# Side-chain swaps in a minibinder against an Oleiphilus response regulator domain

A binder at this site had to cover exposed hydrocarbon while accommodating the charged groups around it. The target, a response regulatory domain-containing protein from unclassified Oleiphilus, presented leucine and isoleucine side chains beside a cluster of aspartates and a proline-containing loop. All structures and binding outcomes described here were computed, and none was measured.

Target sequence: MNILFVDDDRLIINAIQRNLRDTSWSIDSALSGPEALIKIEQGHYDVIVTDMSMPAMKGDRLLKEVRALDPSITRVILSGYADQSLQLDDAELAHRWLDKPCDAAYLAEVLQEIESERRLL

Starting binder, 71 residues: SLLDLVKQPIYREGMTDEEFEEAVRRAKKIMKRMPDPEKYQRQLDLAERTGKDAFILLQIIKMMEQEIANQ

In silico complex, binder last:
């Protein structure tokens, strides 16, 4: 499964890539929404996991663009308490809405569920 | 290969010990500036005690920085 992680904090990206290093997943990263969109246009991803709170292009705007470009990509968003109203406004924006802070084991469980769901299709 | 295993750094939940200690120092400094430092104290104490929650620790730091920036 090809996963794109999007977060503007390089240390967060490094931490999650290292935590998931022993999986069968191909884990790529982007430090911004625009970088993520470029990578999606140039490659193939099954899942995008984005932080909500990023400078310039927030995660909700990023996922709107991803949905428009390739709706087959499973969309996952990591959001804080203050962002709960966005889920009510557009529940279909993300397939999975995860609360921050989120440990790596729980994120891995969600990704495993997504992988299992995609294989059934 | 065995050679590849010997060359890989040992990480504490995705960071080196030095990176983790730096992150803890940074978190404590940010906590002093928070309007409600108790909000994250329990999770920060747990991350520091175990040394295994680098992904959580870095998320907490980012969340605190964003709260300060939004004041």
């Amino acid at each position: 499964m090809n996963i794109l992680f999007v977060d503007d904090d390089r240390l967060i990206i490094n931490a999650i890539q290292r935590n998931l290093r022993d999986t069968s997943w191909s884990i790529d990263s982007a430090l911004s929404g625009p970088e993520a969109l470029i990578k999606i246009e140039q490659g193939h991803y099954d899942v995008i996991v984005t932080d909500m709170s990023m400078p310039a292009m927030k995660g909700d705007r990023l996922l709107k663009e991803v949905r428009a470009l390739d709706p087959s990509i499973t969309r996952v968003i990591l959001s804080g308490y203050a962002d709960q109203s966005l889920q009510l406004d557009d529940a279909e924006l993300a397939h999975r809405w995860l609360d921050k802070p989120c440990d790596a084991a729980y994120l891995a469980e969600v990704l495993q569920e997504i992988e299992s769901e995609r294989r059934l299709l | 290969s065995l050679l590849d295993l010997v060359k890989q750094p040992i990480y504490r939940e995705g960071m080196t010990d030095e990176e983790f200690e730096e992150a803890v120092r940074r978190a404590k400094k940010i906590m002093k500036r928070m309007p409600d430092p108790e909000k994250y104290q329990r999770q920060l104490d747990l991350a520091e005690r175990t040394g295994k929650d680098a992904f959580i620790l870095l998320q907490i730091i980012k969340m605190m920085e964003q709260e300060i920036a939004n004041q």

In the starting model, the binder's helix 5 supplied most of the interface, running from the target's hydrophobic patch around Ile12, past its Pro101 loop, to its aspartate cluster. Helices 2 and 3 of the binder reached the target's Arg18. Each step was made on the baseline, the best design up to that point, and compared with it.

## The hydrophobic patch and the Arg18 edge

Step 1, F55I/L58E in helix 5, was predicted to bind worse than the starting design. The binder's Phe55 had lain against the target's Ile12, Ile16, Cys102, Asp103, Ala104 and Leu107, and its Leu58 against the target's Leu11 and Ile12. The variant could not be placed on the target with confidence. Removing a broad ring and bringing a carboxylate to a nonpolar surface could each have been costly, but the two were not separated.

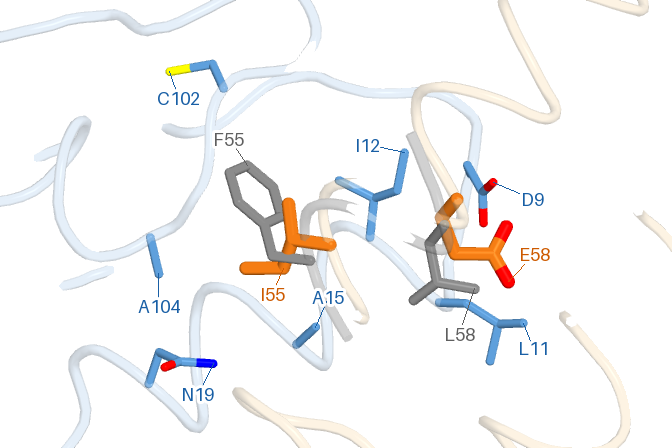
F55I/L58E near the target's Leu11, Ile12, Cys102 and Ala104, with old side chains in gray, new ones in orange and target residues in blue. Here and below, any dashes link polar atoms that lie close in one sampled model; the text follows the consensus of the predictions, so the two can differ.

Step 2 introduced Y11F in helix 2, which was predicted to bind far better and became the baseline. The binder's Tyr11 had only grazed the target's Arg18, and Phe11 made no lasting contact. Elsewhere, the binder's Glu22 and Leu46 gained packing against the target's Leu11 and Pro101, respectively, while its Asp53 approached the like-charged target Asp103. Losing the hydroxyl may have changed how the binder packed internally, an indirect effect that the contacts did not establish.

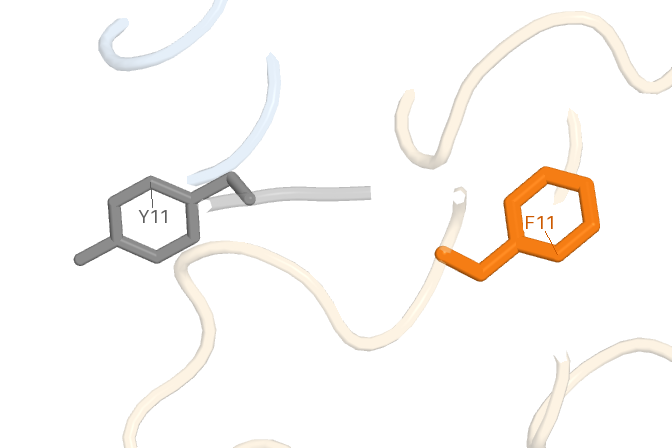
Y11F, with the old binder superimposed on the new pose and no target residue near enough to draw.

G14Q/Q59W, in step 3, was inferior by the score. In helix 2, the binder's Gln14 made a backbone hydrogen bond to the target's Arg18, as glycine had in the starting model. In helix 5, Trp59 gave up glutamine's hydrogen bond to the backbone of target Cys102 and instead lay against the target's Ile12, Asp51, Leu78, Lys100 and Pro101. The binder's Lys62 also lost its bond to the backbone of target Ser53. The indole may have crowded this polar region, although G14Q could have contributed.

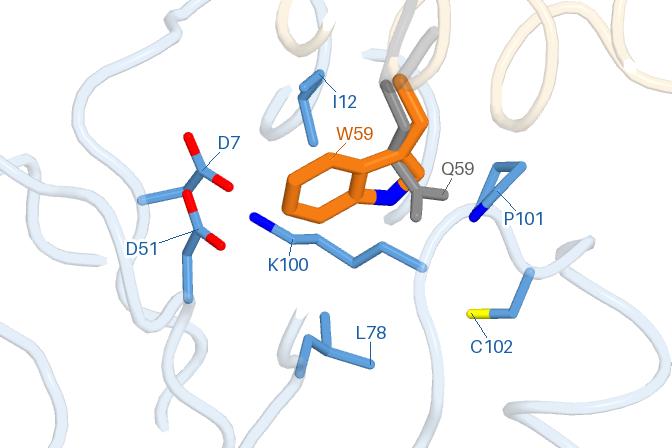
Q59W among the target's Asp7, Ile12, Asp51, Leu78, Lys100, Pro101 and Cys102.

Step 4, P9G in helix 2, left predicted binding about the same and was not kept. Neither residue held a contact with the target. The accompanying changes were peripheral, such as the binder's Gln43 replacing its Leu46 against target Pro101.

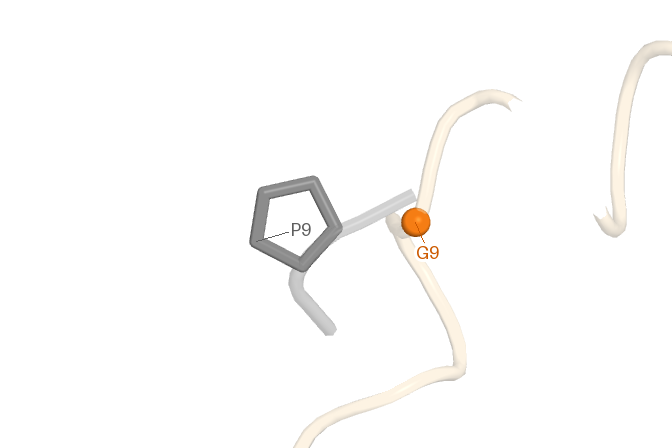
P9G, with no target residue close enough to draw.

The score was also essentially level after step 5, L58F in helix 5, so leucine stayed. The binder's Phe58 preserved the packing against target Leu11 and Ile12 and extended it to Ala15. The patch apparently accepted either hydrophobic side chain without rewarding the larger one.

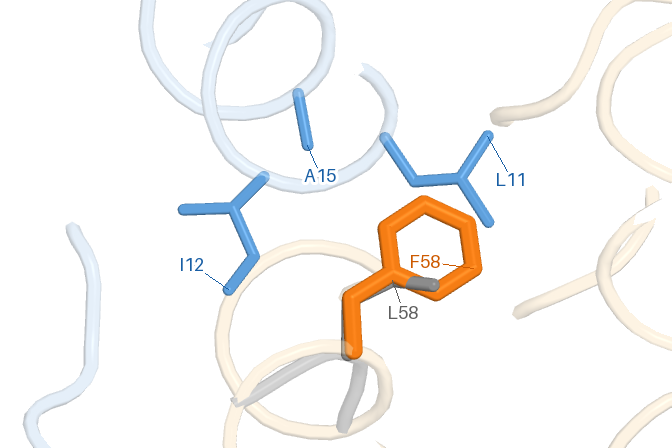
L58F beside the target's Leu11, Ile12 and Ala15.

In step 6, M15Q was predicted to bind far worse. Both side chains at this binder loop position merely brushed the target's Arg18, so the contacts did not account for the drop. Methionine may have supported the loop through nonpolar packing that an amide could not provide.

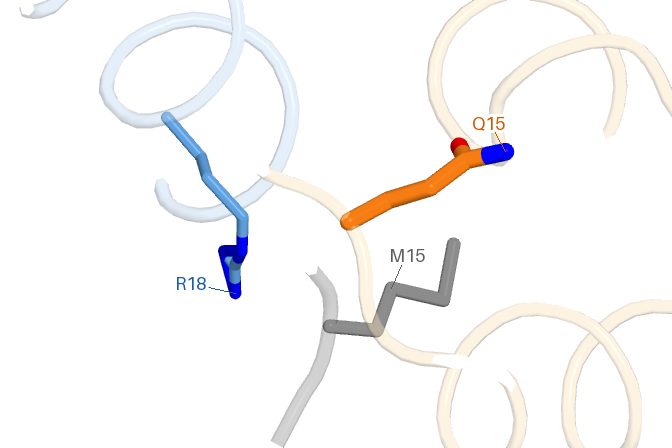
M15Q near the target's Arg18, with the old binder superimposed on the new pose.

Step 7 combined E19L/E22P in helix 3 and was far inferior by the score. The binder's Glu19 had formed a salt bridge with target Arg18 and a hydrogen bond with target Asn14. Its Glu22 had paired with target Arg10 and rested on target Leu11. Neither replacement stayed in contact. The loss of acids facing these arginines was a plausible cause, as was distortion of the helix by proline, which has no backbone NH to donate.

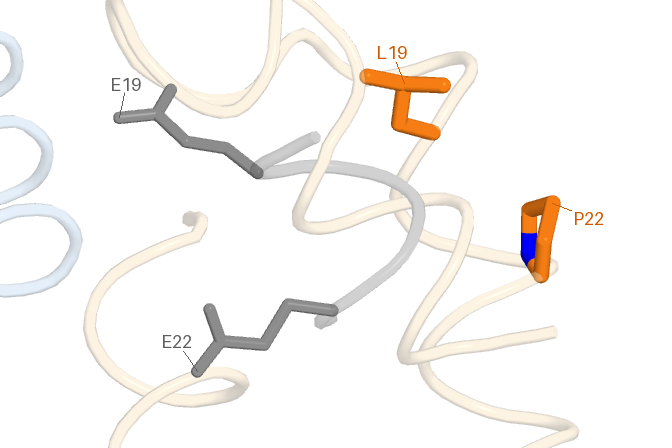
E19L/E22P, with the old binder overlaid on the new pose and no target residue within drawing range.

## The Pro101 loop and the binder's periphery

Step 8, K32A/I56S, was predicted to bind better and was carried forward. Binder position 32, in helix 3, had no stable target contact before or after. In helix 5, Ile56 had covered the target's Pro101, Cys102 and Asp103, whereas Ser56 touched only Asp103, against which the binder's Asp53 now also packed. A small polar residue may have suited the exposed carboxylate, and alanine may have steadied helix 3. Neither swap was tested alone.

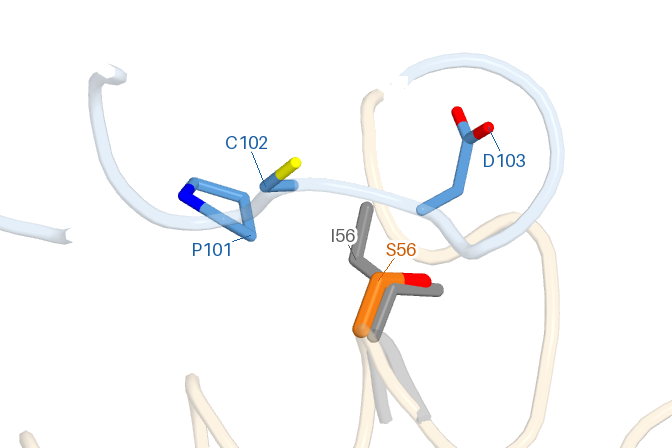
I56S next to the target's Pro101, Cys102 and Asp103.

Predicted binding was worse after step 9, Q59I/I60P in helix 5. The binder's Ile59 traded the hydrogen bond to the target's Cys102 backbone for packing on target Lys100 and Pro101. Its Pro60 still met target Pro101, as isoleucine had. A proline within the main binding helix was a likely liability, but the lost hydrogen bond could not be excluded by this step.

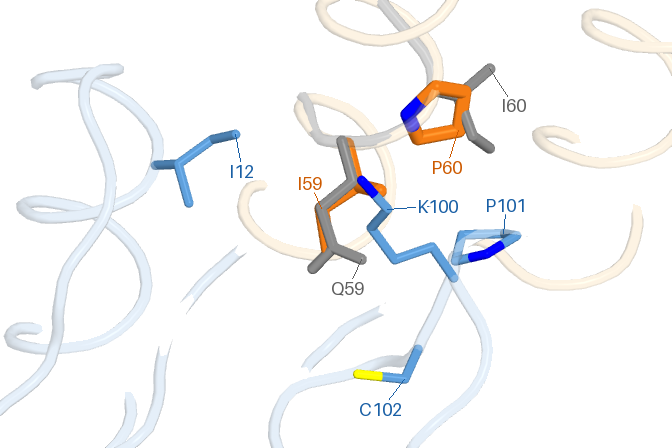
Q59I/I60P facing the target's Ile12, Lys100, Pro101 and Cys102.

Step 10, I10K/P37K, made no appreciable difference to the score and was not retained. These binder positions, in helices 2 and 4, had no persistent target contact with either the old or the new residues. The added positive charges presumably lay too far from the target's aspartates to matter.

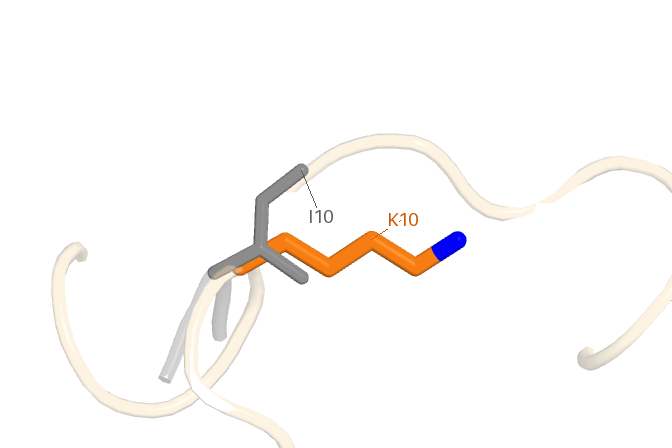
I10K, with no target residue near enough to show.

## Helix 3 and the surface around the target's Leu11

A23V, in step 11, was predicted to bind about as well as the baseline, which remained in place. Alanine and valine at this helix 3 position both made only glancing contact with the target's Leu11. The extra methyl groups seemed to be tolerated without forming useful packing.

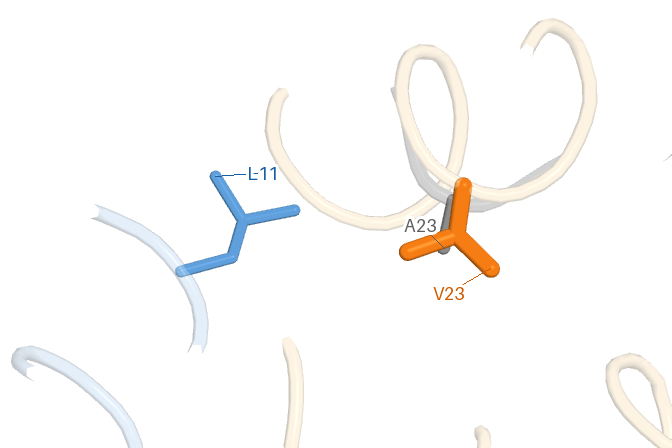
A23V near the target's Leu11.

Step 12, E22P/R26E in helix 3, was predicted to bind far worse. The binder's Glu22 had packed against target Leu11 and its Arg26 had formed a salt bridge with target Asp9, and both contacts disappeared. The binder's Gly14 and Glu19 also lost hydrogen bonds to target Arg18 and Asn14, respectively. Charge reversal opposite an aspartate, a proline in the helix, or both may have loosened this whole edge.

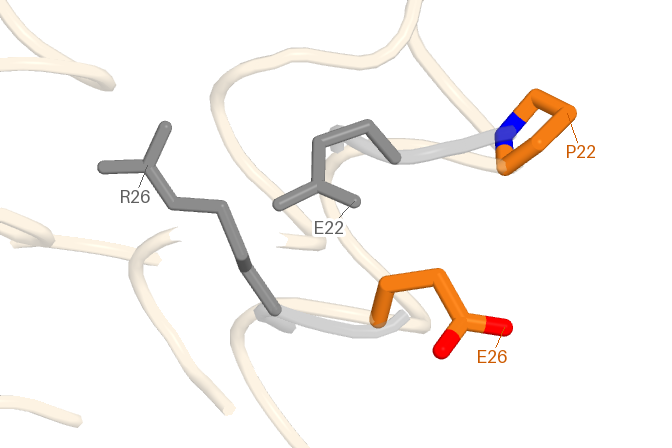
E22P/R26E, with the old binder superimposed on the new pose and no target residue close enough to draw.

The single swap R26F, in step 13, was far inferior by the score. The binder's Phe26 could not replace the salt bridge to target Asp9 and found no other stable contact. The pose shifted, and the binder's Glu19 lost its hold on target Leu11, Asn14 and Arg18. Because position 26 alone was changed, this suggested that the arginine helped position helix 3 as well as matching a charge.

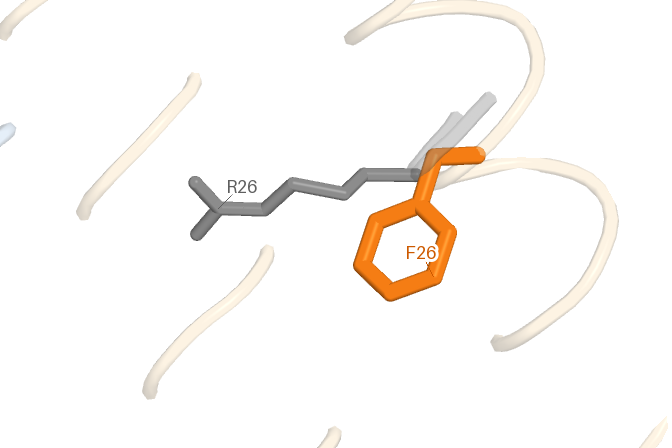
R26F, with the old binder overlaid on the new pose and no target residue in drawing range.

## Helix 5, the aspartate cluster and their surroundings

Step 14 paired L58F/Q59I in helix 5, with predicted binding about unchanged and the baseline retained. The binder's Phe58 again added target Ala15 to its contacts. Its Ile59 lay against the target's Ile12, Lys100, Pro101 and Cys102 in place of glutamine's hydrogen bond. That bond thus appeared replaceable by moderate packing, at least alongside Phe58, which made the proline the likelier problem in step 9.

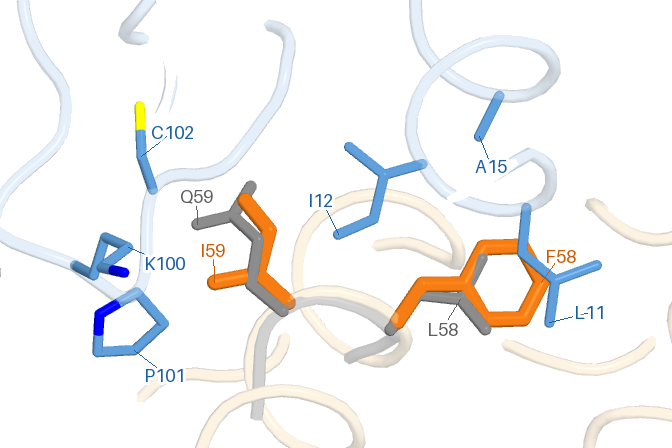
L58F/Q59I against the target's Leu11, Ile12, Ala15, Lys100, Pro101 and Cys102.

In step 15, E22K/K62M was predicted to bind far worse. In helix 5, the binder's Lys62 had formed salt bridges with target Asp7, Asp8 and Asp51 and a hydrogen bond to the backbone of target Ser53. Met62 only packed against target Asp9 and Ile12, leaving the acid cluster without its countercharge. In helix 3, Lys22 still rested on target Leu11, as glutamate had. The contacts pointed to K62M, though the charge reversal at position 22 may have added to the loss.

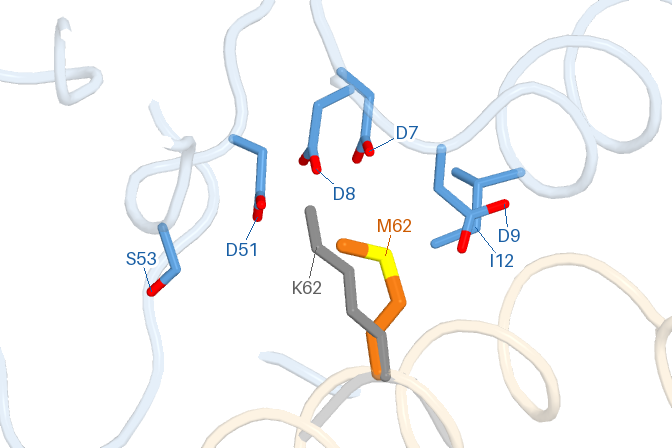
K62M near the target's Asp7, Asp8, Asp9, Ile12, Asp51 and Ser53.

Step 16, P9G/G51A, was superior by the score and became the baseline. Neither binder position, in helix 2 and in the loop before helix 5, held a target contact before or after, so the interface offered no explanation. P9G had been neutral on an earlier baseline, which hinted at G51A or the combination. Alanine might have restricted the loop's flexibility, but it was never tested alone.

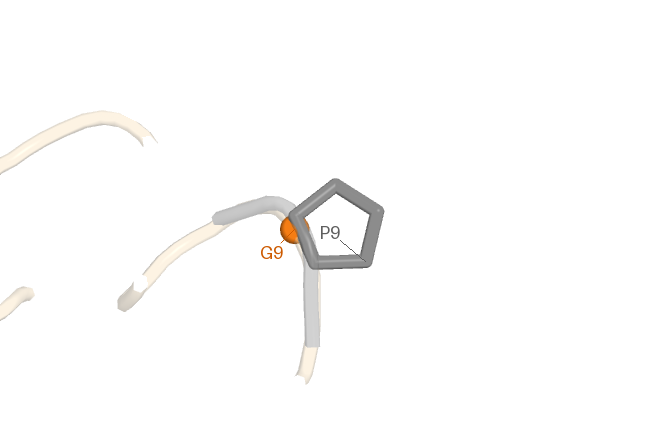
P9G, with no target residue near enough to be drawn.

A23W/Q66S, in step 17, was far inferior by the score. Despite its size, the binder's Trp23 only skimmed target Leu11, as alanine had. In helix 5, Ser66 lost the hydrogen bond that glutamine had made to the backbone of target Ser53, probably because it was too short. The drop could have reflected that loss, crowding around helix 3 by the indole, or both.

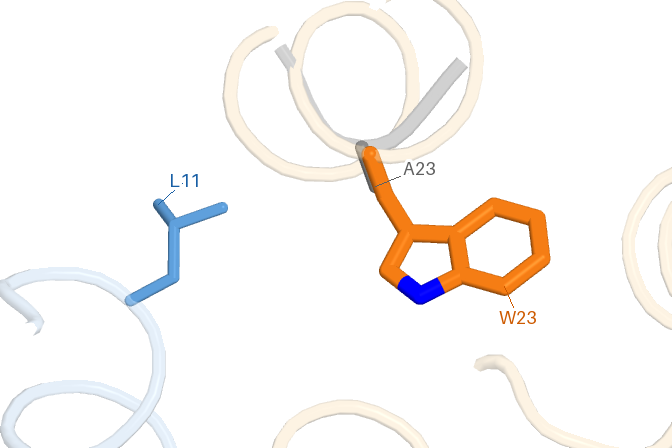
A23W near the target's Leu11.

Step 18, S56F in helix 5, was predicted to bind far worse. The binder's Ser56 had touched only target Asp103, while Phe56 spread across target Pro101, Cys102 and Asp103, much as isoleucine once had. The ring may have crowded the loop or shielded the carboxylate from water. Together with step 8, this suggested that hydrophobic bulk was unhelpful here even when it increased contact.

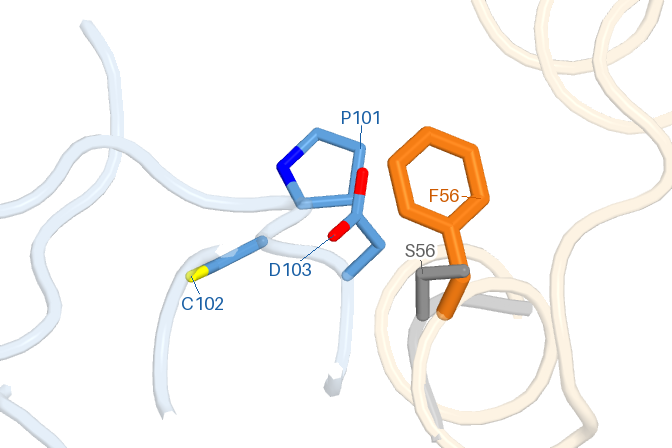
S56F against the target's Pro101, Cys102 and Asp103.

## The resulting interface

The best design came from step 16 and carried P9G/Y11F/K32A/G51A/I56S. It was predicted to bind far better than the start, with a confidently modelled interface. Of the changed positions, only 56 lay steadily against the target.

Final binder: SLLDLVKQGIFREGMTDEEFEEAVRRAKKIMARMPDPEKYQRQLDLAERTAKDAFSLLQIIKMMEQEIANQ

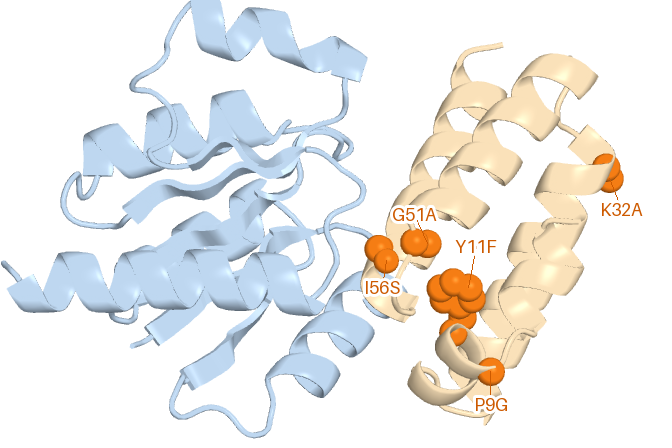
The final complex, with the target in pale blue, the binder in pale orange and side chains that differ from the start as orange spheres.

The predictions favored a binder whose helix 5 matched each part of the site. They kept Phe55 and a hydrophobic residue at 58, leucine or phenylalanine, on the target's Ile12 patch, and the positively charged Lys62 at the target's aspartate cluster. Binder position 56, beside target Asp103, fared best with a small polar side chain. The binder's Gln59 and Gln66 reached the target backbone at Cys102 and Ser53, although isoleucine was tolerated at 59 alongside Phe58.

On helix 3, the favored arrangement set the binder's Arg26 against target Asp9, its Glu19 against target Arg18 and Asn14, and its Glu22 on target Leu11. The binder's Phe11 and Met15 also mattered despite little direct contact. The predictions argued against removing the paired charges or putting a large aromatic at binder position 56. Less certainly, since these came in paired swaps, they disfavored tryptophan at 23 or 59, an acid at 58, a short side chain at 66, and proline within helices 3 and 5.